# Integrase from Scalindua: mutations in an antibody Fv

The target is the integrase from Scalindua, possibly one domain of it.

Target sequence: MYANIDDFVEDLNKLKKEYLPNSELETVYKRTDKVSIRITISSSIFIDVYANIENNRYDLSLIKDNQRVFGYDNLESWHYHPLNKQDDHIEIDEPSFNKIFNELTNLIHIL

Starting antibody Fv (H: is the heavy chain, L: the light chain, each numbered sequentially): VH: EVQLVESGGGVVQPGRSLRLSCAASGFTLSNDHMHWVRQAPGKGPEWVAVIYRKSSRTHSADSVKGRFTISRDNSFNTLYLQMNSLGPEDTAVYYCARSNRVYRGGSYVRYIDFWGQGTLVTVSS VL: QSVLTQPPSVSGAPGQRVTISCTGSSSKVGYLSPVHWYQQLPGRAPKLLIFDNNKRPSGVPDRFSGSKSGTSASLAITGLQTEDEAYYYCQSHIIALGIYVFGGGTKVTVL

The predicted pose of the binder on its target:
């Protein structure tokens, strides 16, 4: 994972440019150890990103119509919540953020 | 030598329960994701359930959710499938299977690398 | 119908090349996760043939090869031999749904 928040934000911007070039990225807040970011794909579709490097916590949530519909997080372990099954935990090996963005982009195309 | 030996299959009436066992040797079962996969006569394999490495968390196919429970006993290096409310559509050879992983491009890819020989479950009136 | 579609059968004479396609439903997958291939001889359990699109485990002859492009994957058998007569299944993980799926299988017949 990341040792400083600026490196995380830099990589996130690169991933946004590569996978979602027509989206808008807004930093909701940023501190020395944490950041909250919203990537706007459309008026109803967003990706909400949270990172805290102090406690090594990450959450990347796909939002549609004001509801989380899919997401990756590492609370206790890395896992994701599949479409329409937010109570399900699909355990995964530690992912790269490149893999996460690739999957989120694919999901956006089939929403 | 890696071995997976399934047991507990047989002929049962609809509505009954059955518990399958899979004895693993040559590796520590809890270090890998473990699966049950079934194959109905004349059909391709169908994934049934997974129990995740070093975890009590599981996930199951919609076709068996609420009826089947995958579990393991690390002391005996054994995987289980508890099957309740069995119907004719559950007739199949049931395989115990191990997941392995390979690192590629900054991430892991999981695949089933080893299968047991299977145990036949027949649900018949 | 099936999330992963394979032709029901292919055939070739000894020494020929055959290919087996495995195509993901674009409405259900978005793009195809890494594909694995299994050989099933009559009366036997499936056996790993190819993993992670194109990797061969130890003991699998190099006349078996795999590739993946977009939502489609392919298994090729060159120098077809009589012992290659079997069923072949592709398998992938559908991240959006949190499930593992197999193709319906392709019977290879050696003429």
């Amino acid at each position: 994972m990341y040792a400083n928040i600026d490196d995380f934000v830099e990589d996130l911007n690169k991933l946004k440019k590569e996978y979602l070039p027509n989206s808008e990225l807004e930093t909701v807040y940023k501190r020395t150890d944490k950041v909250s970011i919203r990537i706007t794909i459309s008026s109803s579709i967003f990706i909400d990103v949270y990172a805290n490097i102090e406690n090594n916590r990450y959450d990347l949530s796909l939002i549609k119509d004001n509801q989380r519909v899919f997401g990756y997080d590492n609370l206790e372990s890395w896992h994701y919540h599949p479409l329409n099954k937010q109570d399900d935990h699909i355990e995964i090996d530690e992912p790269s953020f490149n893999k996460i963005f690739n999957e989120l982009t694919n999901l956006i195309h089939i929403l | 030598e890696v071995q997976l030996v399934e047991s507990g299959g047989g002929v049962v009436q609809p509505g009954r329960s059955l518990r399958l066992s899979c004895a693993a040797s040559g590796f520590t079962l809890s270090n890998d994701h473990m699966h049950w996969v079934r194959q109905a006569p004349g059909k391709g394999p169908e994934w049934v359930a997974v129990i995740y490495r070093k975890s009590s968390r599981t996930h199951s196919a919609d076709s068996v959710k609420g009826r089947f429970t995958i579990s393991r006993d690390n002391s005996f290096n054994t995987l289980y499938l508890q099957m309740n409310s069995l119907g004719p559509e559950d007739t199949a050879v049931y395989y115990c299977a191990r997941s392995n992983r390979v690192y590629r491009g900054g991430s892991y890819v999981r695949y089933i690398d080893f299968w047991g020989q299977g145990t036949l479950v027949t649900v018949s009136s | 119908q099936s999330v992963l579609t394979q032709p029901p059968s292919v055939s070739g004479a000894p020494g020929q090349r055959v290919t087996i396609s495995c195509t993901g439903s674009s409405s259900k997958v978005g793009y195809l996760s890494p594909v694995h291939w299994y050989q099933q001889l009559p009366g036997r359990a499936p056996k790993l043939l190819i993993f992670d699109n194109n990797k061969r485990p130890s003991g699998v002859p190099d006349r078996f090869s795999g590739s993946k492009s977009g939502t489609s994957a392919s298994l090729a058998i060159t120098g077809l031999q009589t012992e290659d007569e079997a069923y072949y299944y592709c398998q992938s993980h559908i991240i959006a749904l949190g499930i593992y799926v197999f193709g319906g299988g392709t019977k290879v017949t050696v003429l």

Every structure and every binding outcome described here was computed; none was measured.

## Round 1: H:Y52S/L:S27A/L:G30N

This round put three mutations into the starting design. H:Tyr52, in CDR-H2, packed against Ile90 and Glu91 of the target. L:Ser27 and L:Gly30, both in CDR-L1, only grazed the target, at Ile110 and, for L:Gly30, also at Asn106.

The H:Y52S/L:S27A/L:G30N variant was predicted to bind the target far worse, so the starting design remained the current lead. The model was too unsure of the new complex for its contacts to be read. Serine is much smaller than tyrosine and has no ring to cover Ile90, which may have contributed, but the three mutations were never separated.

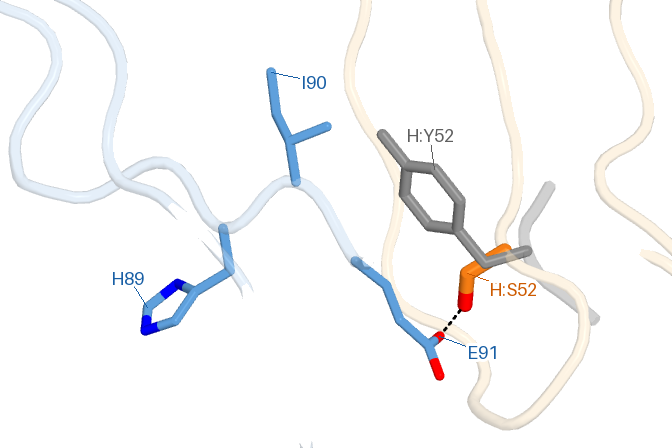
Close-up of H:Y52S near target residues His89, Ile90 and Glu91, with the old side chain in gray, the new one in orange and the target's residues in blue. The close-ups each come from a single predicted structure, whose polar contacts are dashed; only those that persist from model to model count as bonds in the text.

## Round 2: H:R101Y

H:Arg101, in CDR-H3, packed on the target's Asp93 and formed a salt bridge with it. The mutation put a tyrosine there.

According to the prediction, the H:R101Y variant bound the target worse than the current lead, and it was set aside. Its modelled pose was again too uncertain to interpret. A likely reason is charge: tyrosine is neutral and cannot form a salt bridge with Asp93.

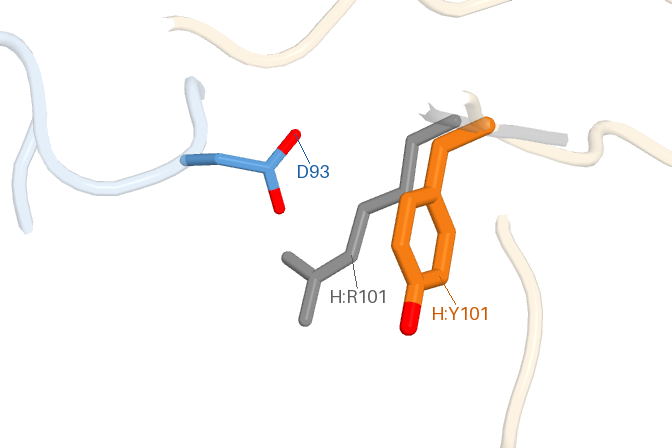
Close-up of H:R101Y and target residue Asp93.

## Round 3: H:S55R

H:Ser55, in CDR-H2, made only slight contact with Glu91 of the target. Here it was exchanged for arginine, which is long and positively charged.

Predicted outcome for H:S55R: a gain of affinity. The variant became the current lead. H:Arg55 now packed on the target's Glu76 and formed a salt bridge with it. The gain probably came from placing a positive charge beside an acidic patch.

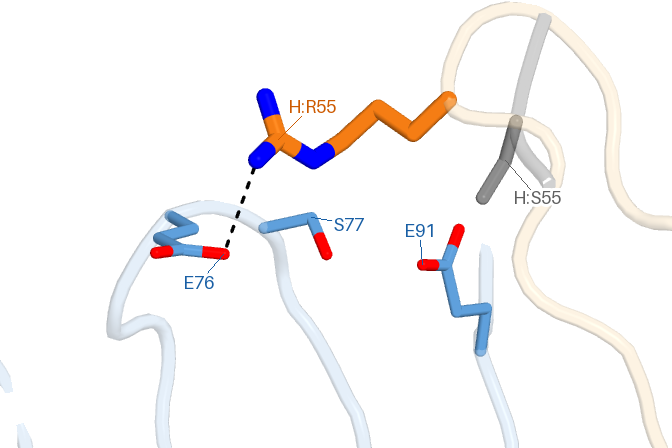
Close-up of H:S55R with target residues Glu76, Ser77 and Glu91.

## Round 4: H:Y52F/H:R53K/L:G30N

Three mutations were made together on the lead carrying H:Arg55. H:Tyr52 still packed on the target's Ile90 and Glu91. Its neighbor H:Arg53 lightly touched Glu91 and Asp93, and L:Gly30 brushed Ile110.

The H:Y52F/H:R53K/L:G30N variant was predicted to bind the target far worse, and the lead did not change. No reliable contacts could be read from the model. Phenylalanine keeps tyrosine's ring but loses its hydroxyl, and lysine keeps arginine's positive charge, so the size of the loss has no obvious explanation. Nor can it be pinned on any one of the three.

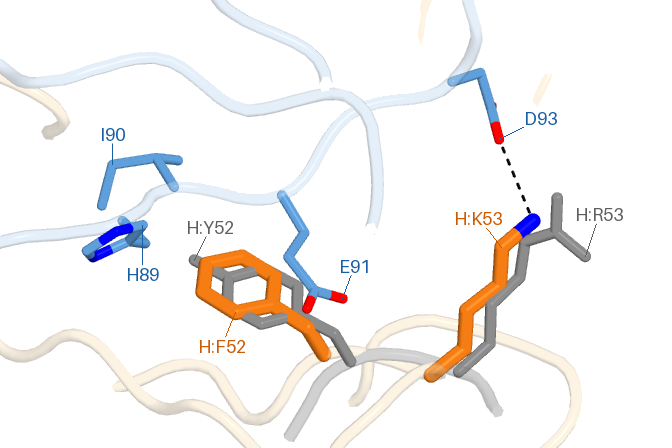
Close-up of H:Y52F and H:R53K near target residues His89, Ile90, Glu91 and Asp93.

## Round 5: H:S107D

H:Ser107, in CDR-H3, lay close to the target's Glu94, Pro95, Ser96 and Lys99 without making a firm contact with any of them. The mutation gave this position a negative charge.

According to the prediction, the H:S107D variant bound the target better than the current lead, and it took over as lead. H:Asp107 formed hydrogen bonds with both the backbone and the side chain of Ser96, and it packed on Lys99. An acidic side chain probably suits this spot because Lys99 is basic.

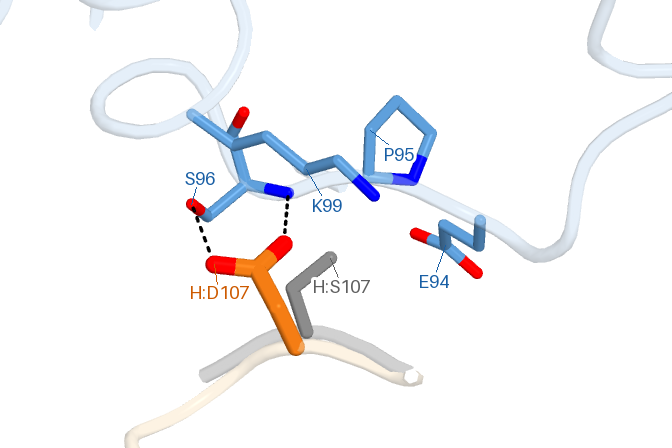
Close-up of H:S107D with target residues Glu94, Pro95, Ser96 and Lys99.

## Round 6: H:R110Y

H:Arg110, in CDR-H3, formed a salt bridge with Asp93, the same target residue that H:Arg101 engaged. It was changed to tyrosine.

Predicted outcome for H:R110Y: a loss of affinity. The lead stood. H:Tyr110 did form hydrogen bonds with the backbone and side chain of Asp93, and H:Arg53 gained a salt bridge with that residue, while L:Ile95 lost its packing on Phe70 of the target. The new hydrogen bonds probably did not make up for the lost positive charge at position 110.

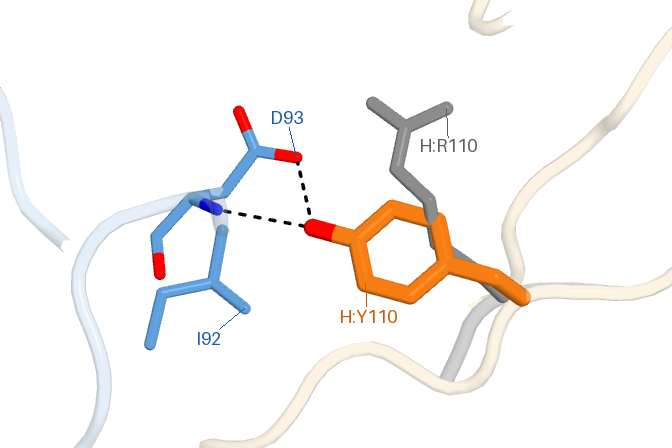
Close-up of H:R110Y with target residues Ile92 and Asp93.

## Round 7: H:R101Y

The mutation from round 2 was made again, this time on a lead that also carried H:Arg55 and H:Asp107. H:Arg101 was still packed on Asp93 and joined to it by a salt bridge.

The H:R101Y variant was predicted to bind the target worse, as it had been in the earlier background, and it was not kept. This time the model showed H:Tyr101 without any lasting contact with the target. That fits the earlier inference that the position depends on arginine's charge.

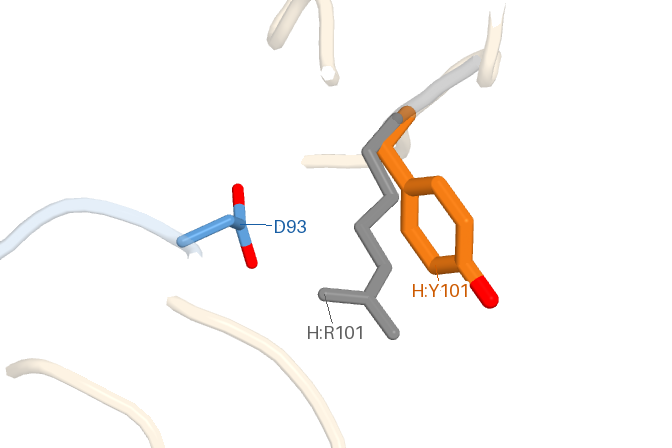
Close-up of H:R101Y, made on the later lead, and target residue Asp93.

## Round 8: H:G106I

H:Gly106, in CDR-H3 next to H:Asp107, just reached Ser96 of the target. The mutation replaced it with bulky, hydrophobic isoleucine.

According to the prediction, the H:G106I variant bound the target far worse than the current lead, which was retained. Yet H:Ile106 packed on Ser96, H:Arg53 gained a salt bridge with Asp93, and H:Tyr108 gained a hydrogen bond to the Asp93 backbone. The only listed loss was the packing of L:Ile95 on Phe70. The contacts do not account for so large a drop; perhaps the loop needed glycine's flexibility.

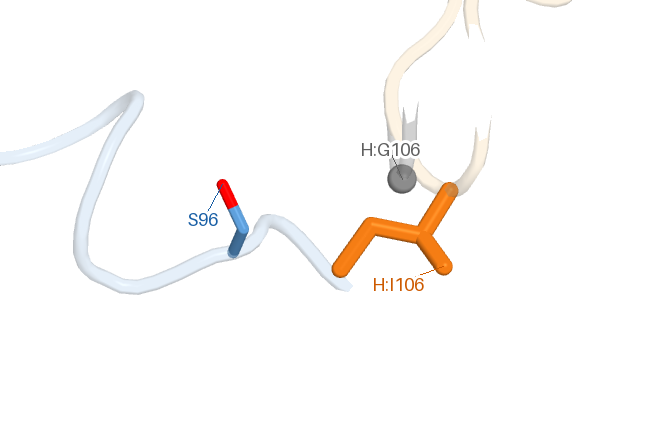
Close-up of H:G106I and target residue Ser96.

## Round 9: H:N31D/H:Y108W/L:G30M

Three mutations were combined. H:Asn31, in CDR-H1, had no steady contact with the target. H:Tyr108, in CDR-H3, packed on Asp93, and L:Gly30 skimmed Ile110.

Predicted outcome for H:N31D/H:Y108W/L:G30M: a gain of affinity. All three mutations were carried forward in the new lead. H:Trp108 packed on Asp93 as the tyrosine had, L:Met30 packed on Ile110, and H:Asp31 still touched nothing steadily. Elsewhere, H:Arg55 gave up its packing on Glu76 and gained a salt bridge with Glu91, and L:His93 began packing on Tyr80. The hydrophobic match between L:Met30 and Ile110 may have helped, but the credit cannot be divided.

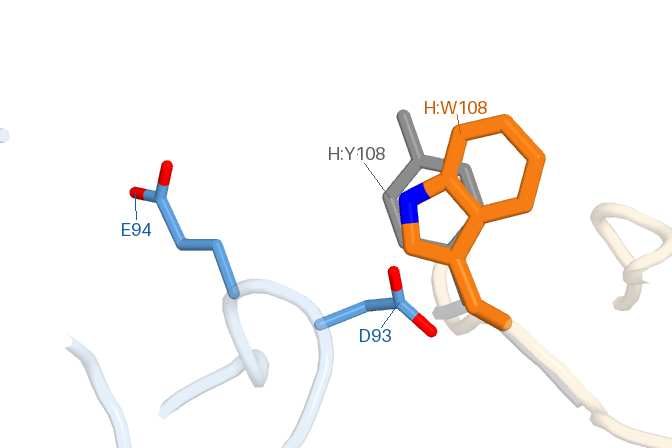
Close-up of H:Y108W with target residues Asp93 and Glu94.

## Round 10: L:K28Y/L:M30V/L:Y31E

This round altered three positions in CDR-L1. L:Lys28 had no steady contact with the target, and L:Met30 packed on Ile110. L:Tyr31 formed hydrogen bonds with Glu103 and Asn106 and packed on Asn106.

The L:K28Y/L:M30V/L:Y31E variant was predicted to bind the target about as well, so the lead was left as it was. L:Tyr28 lightly touched Ile110, L:Val30 packed on Asn106, and L:Glu31 held no steady contact, perhaps because its negative charge is unwelcome near Glu103. L:His93 also lost its packing on Tyr80. Why these losses carried no net predicted cost is unclear from the contacts.

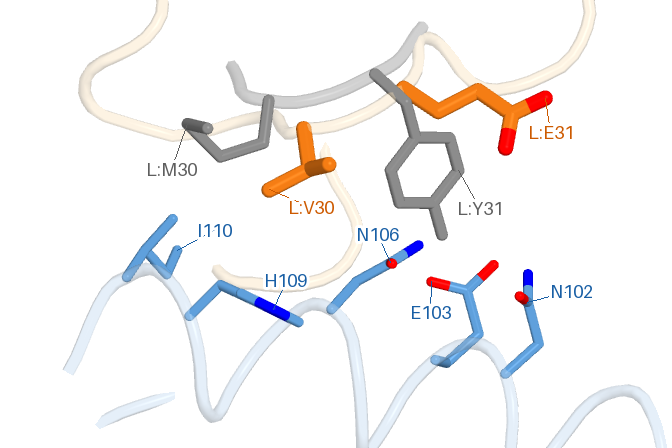
Close-up of L:M30V and L:Y31E near target residues Asn102, Glu103, Asn106, His109 and Ile110.

## Round 11: H:D107R

H:Asp107, introduced in round 5, formed hydrogen bonds with the backbone and side chain of Ser96 and packed on Lys99. The mutation reversed its charge.

According to the prediction, the H:D107R variant bound the target far worse than the current lead, and it was dropped. H:Arg107 kept no steady contact, and H:Arg57 lost a hydrogen bond to Ser77 of the target. Repulsion between the new arginine and Lys99 is the likely reason.

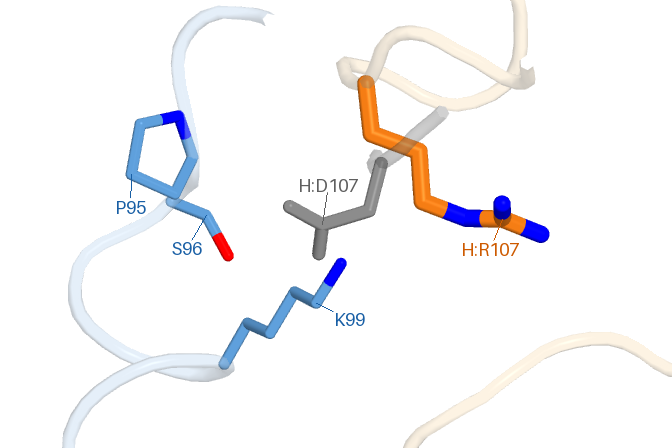
Close-up of H:D107R with target residues Pro95, Ser96 and Lys99.

## Round 12: H:D107W

The same aspartate, with the same contacts to Ser96 and Lys99, was now exchanged for tryptophan, which is large, aromatic and uncharged.

Predicted outcome for H:D107W: a large loss of affinity. The lead kept its aspartate. H:Trp107 still packed on Lys99, but both hydrogen bonds to Ser96 were gone. Packing on Lys99 was apparently not enough without the acidic group.

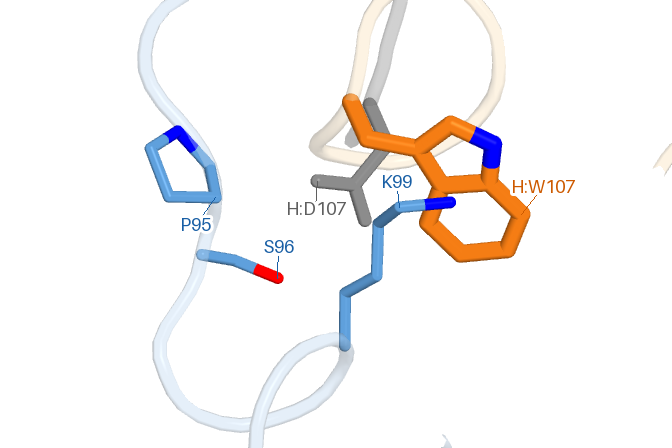
Close-up of H:D107W with target residues Pro95, Ser96 and Lys99.

## Round 13: L:G98V

L:Gly98, in CDR-L3, came near Tyr80, Pro82 and Ile90 of the target but made only marginal contact. Valine added a branched side chain.

The L:G98V variant was predicted to bind the target far worse, leaving the lead in place. L:Val98 had no steady contact. L:Ile95 gained packing on Leu107 and L:Ile99 on Ile90, while H:Arg57 lost its hydrogen bond to Ser77. These changes do not clearly explain the size of the loss, though valine may have restricted a loop that relied on glycine's flexibility.

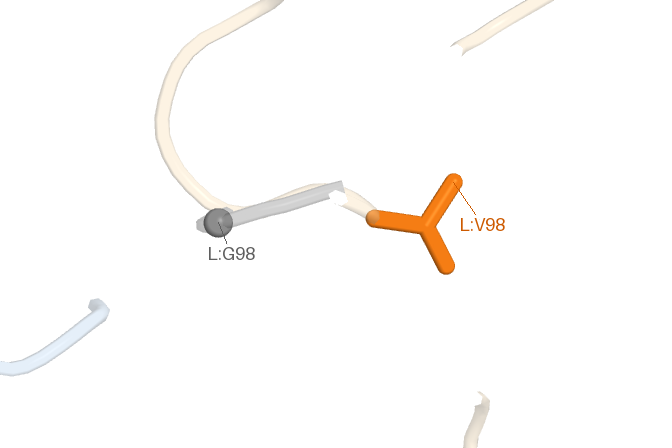
Close-up of L:G98V, with the old binder laid onto the new pose and no target residue close enough to be drawn.

## Round 14: L:I95E

L:Ile95, in CDR-L3, formed a hydrogen bond to Tyr80 through its own backbone and packed on Tyr80 and Glu103. The mutation swapped its hydrophobic side chain for an acidic one.

According to the prediction, the L:I95E variant bound the target worse than the current lead, and it was not adopted. The backbone hydrogen bond and the packing survived, and L:Glu95 gained a salt bridge with Lys99. However, it also sat close to Glu103, and L:His93 lost its packing on Tyr80. Repulsion from Glu103 probably outweighed the new salt bridge.

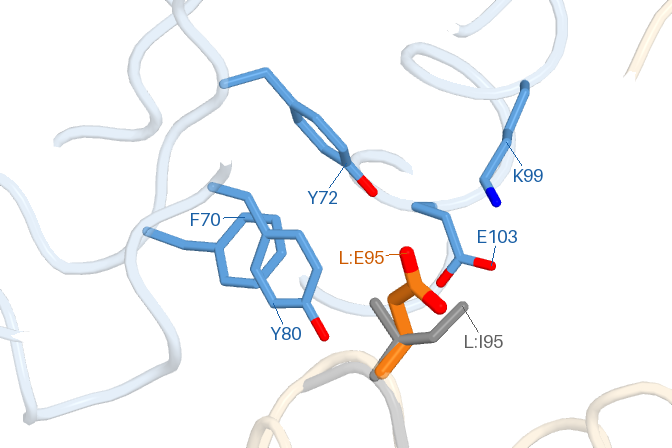
Close-up of L:I95E with target residues Phe70, Tyr72, Tyr80, Lys99 and Glu103.

## The final design

The overall best was the lead from round 9, which carries H:N31D, H:S55R, H:S107D, H:Y108W and L:G30M. It was predicted to bind far better than the starting design.

Final design: VH: EVQLVESGGGVVQPGRSLRLSCAASGFTLSDDHMHWVRQAPGKGPEWVAVIYRKRSRTHSADSVKGRFTISRDNSFNTLYLQMNSLGPEDTAVYYCARSNRVYRGGDWVRYIDFWGQGTLVTVSS VL: QSVLTQPPSVSGAPGQRVTISCTGSSSKVMYLSPVHWYQQLPGRAPKLLIFDNNKRPSGVPDRFSGSKSGTSASLAITGLQTEDEAYYYCQSHIIALGIYVFGGGTKVTVL

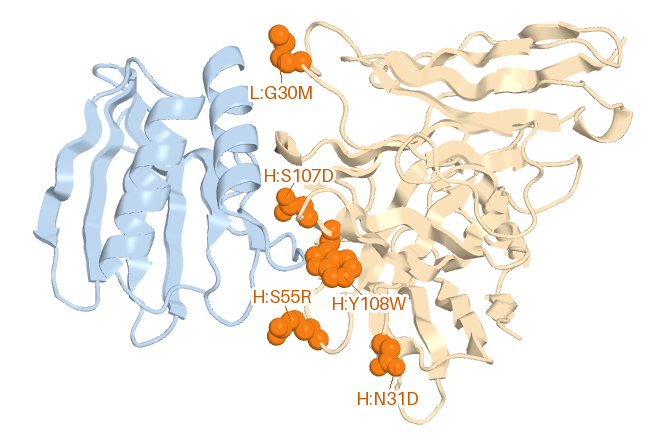
The whole final complex, with the target in pale blue, the binder in pale orange and the side chains that differ from the start as orange spheres.

## What this target wants from a binder

The predictions favor positive charge against the target's acidic stretch. In CDR-H2, H:Arg55 and H:Arg57 served Glu76 and Glu91, although H:Arg57 was never varied. In CDR-H3, H:Arg101 and H:Arg110 both paired with Asp93, and tyrosine was predicted to be worse at either position.

The preference reverses beside Ser96 and Lys99. There, position H:107 favored aspartate over serine, arginine and tryptophan, which points to a small acidic side chain that can form hydrogen bonds.

H:Tyr52 covers Ile90 and Glu91 and is sensibly kept, but both of its replacements were tested alongside other mutations, so its own weight is unknown. H:Trp108 and L:Met30 also belong to a favorable combination whose parts were not separated.

In the light chain, L:Ile95 is best left hydrophobic, since glutamate brought a like charge near Glu103. CDR-L1 looked more tolerant, because one set of three changes there was predicted to be neutral. The glycines at H:106 and L:98 should be spared bulky, branched side chains: both such changes were predicted to be very costly, even where new contacts appeared.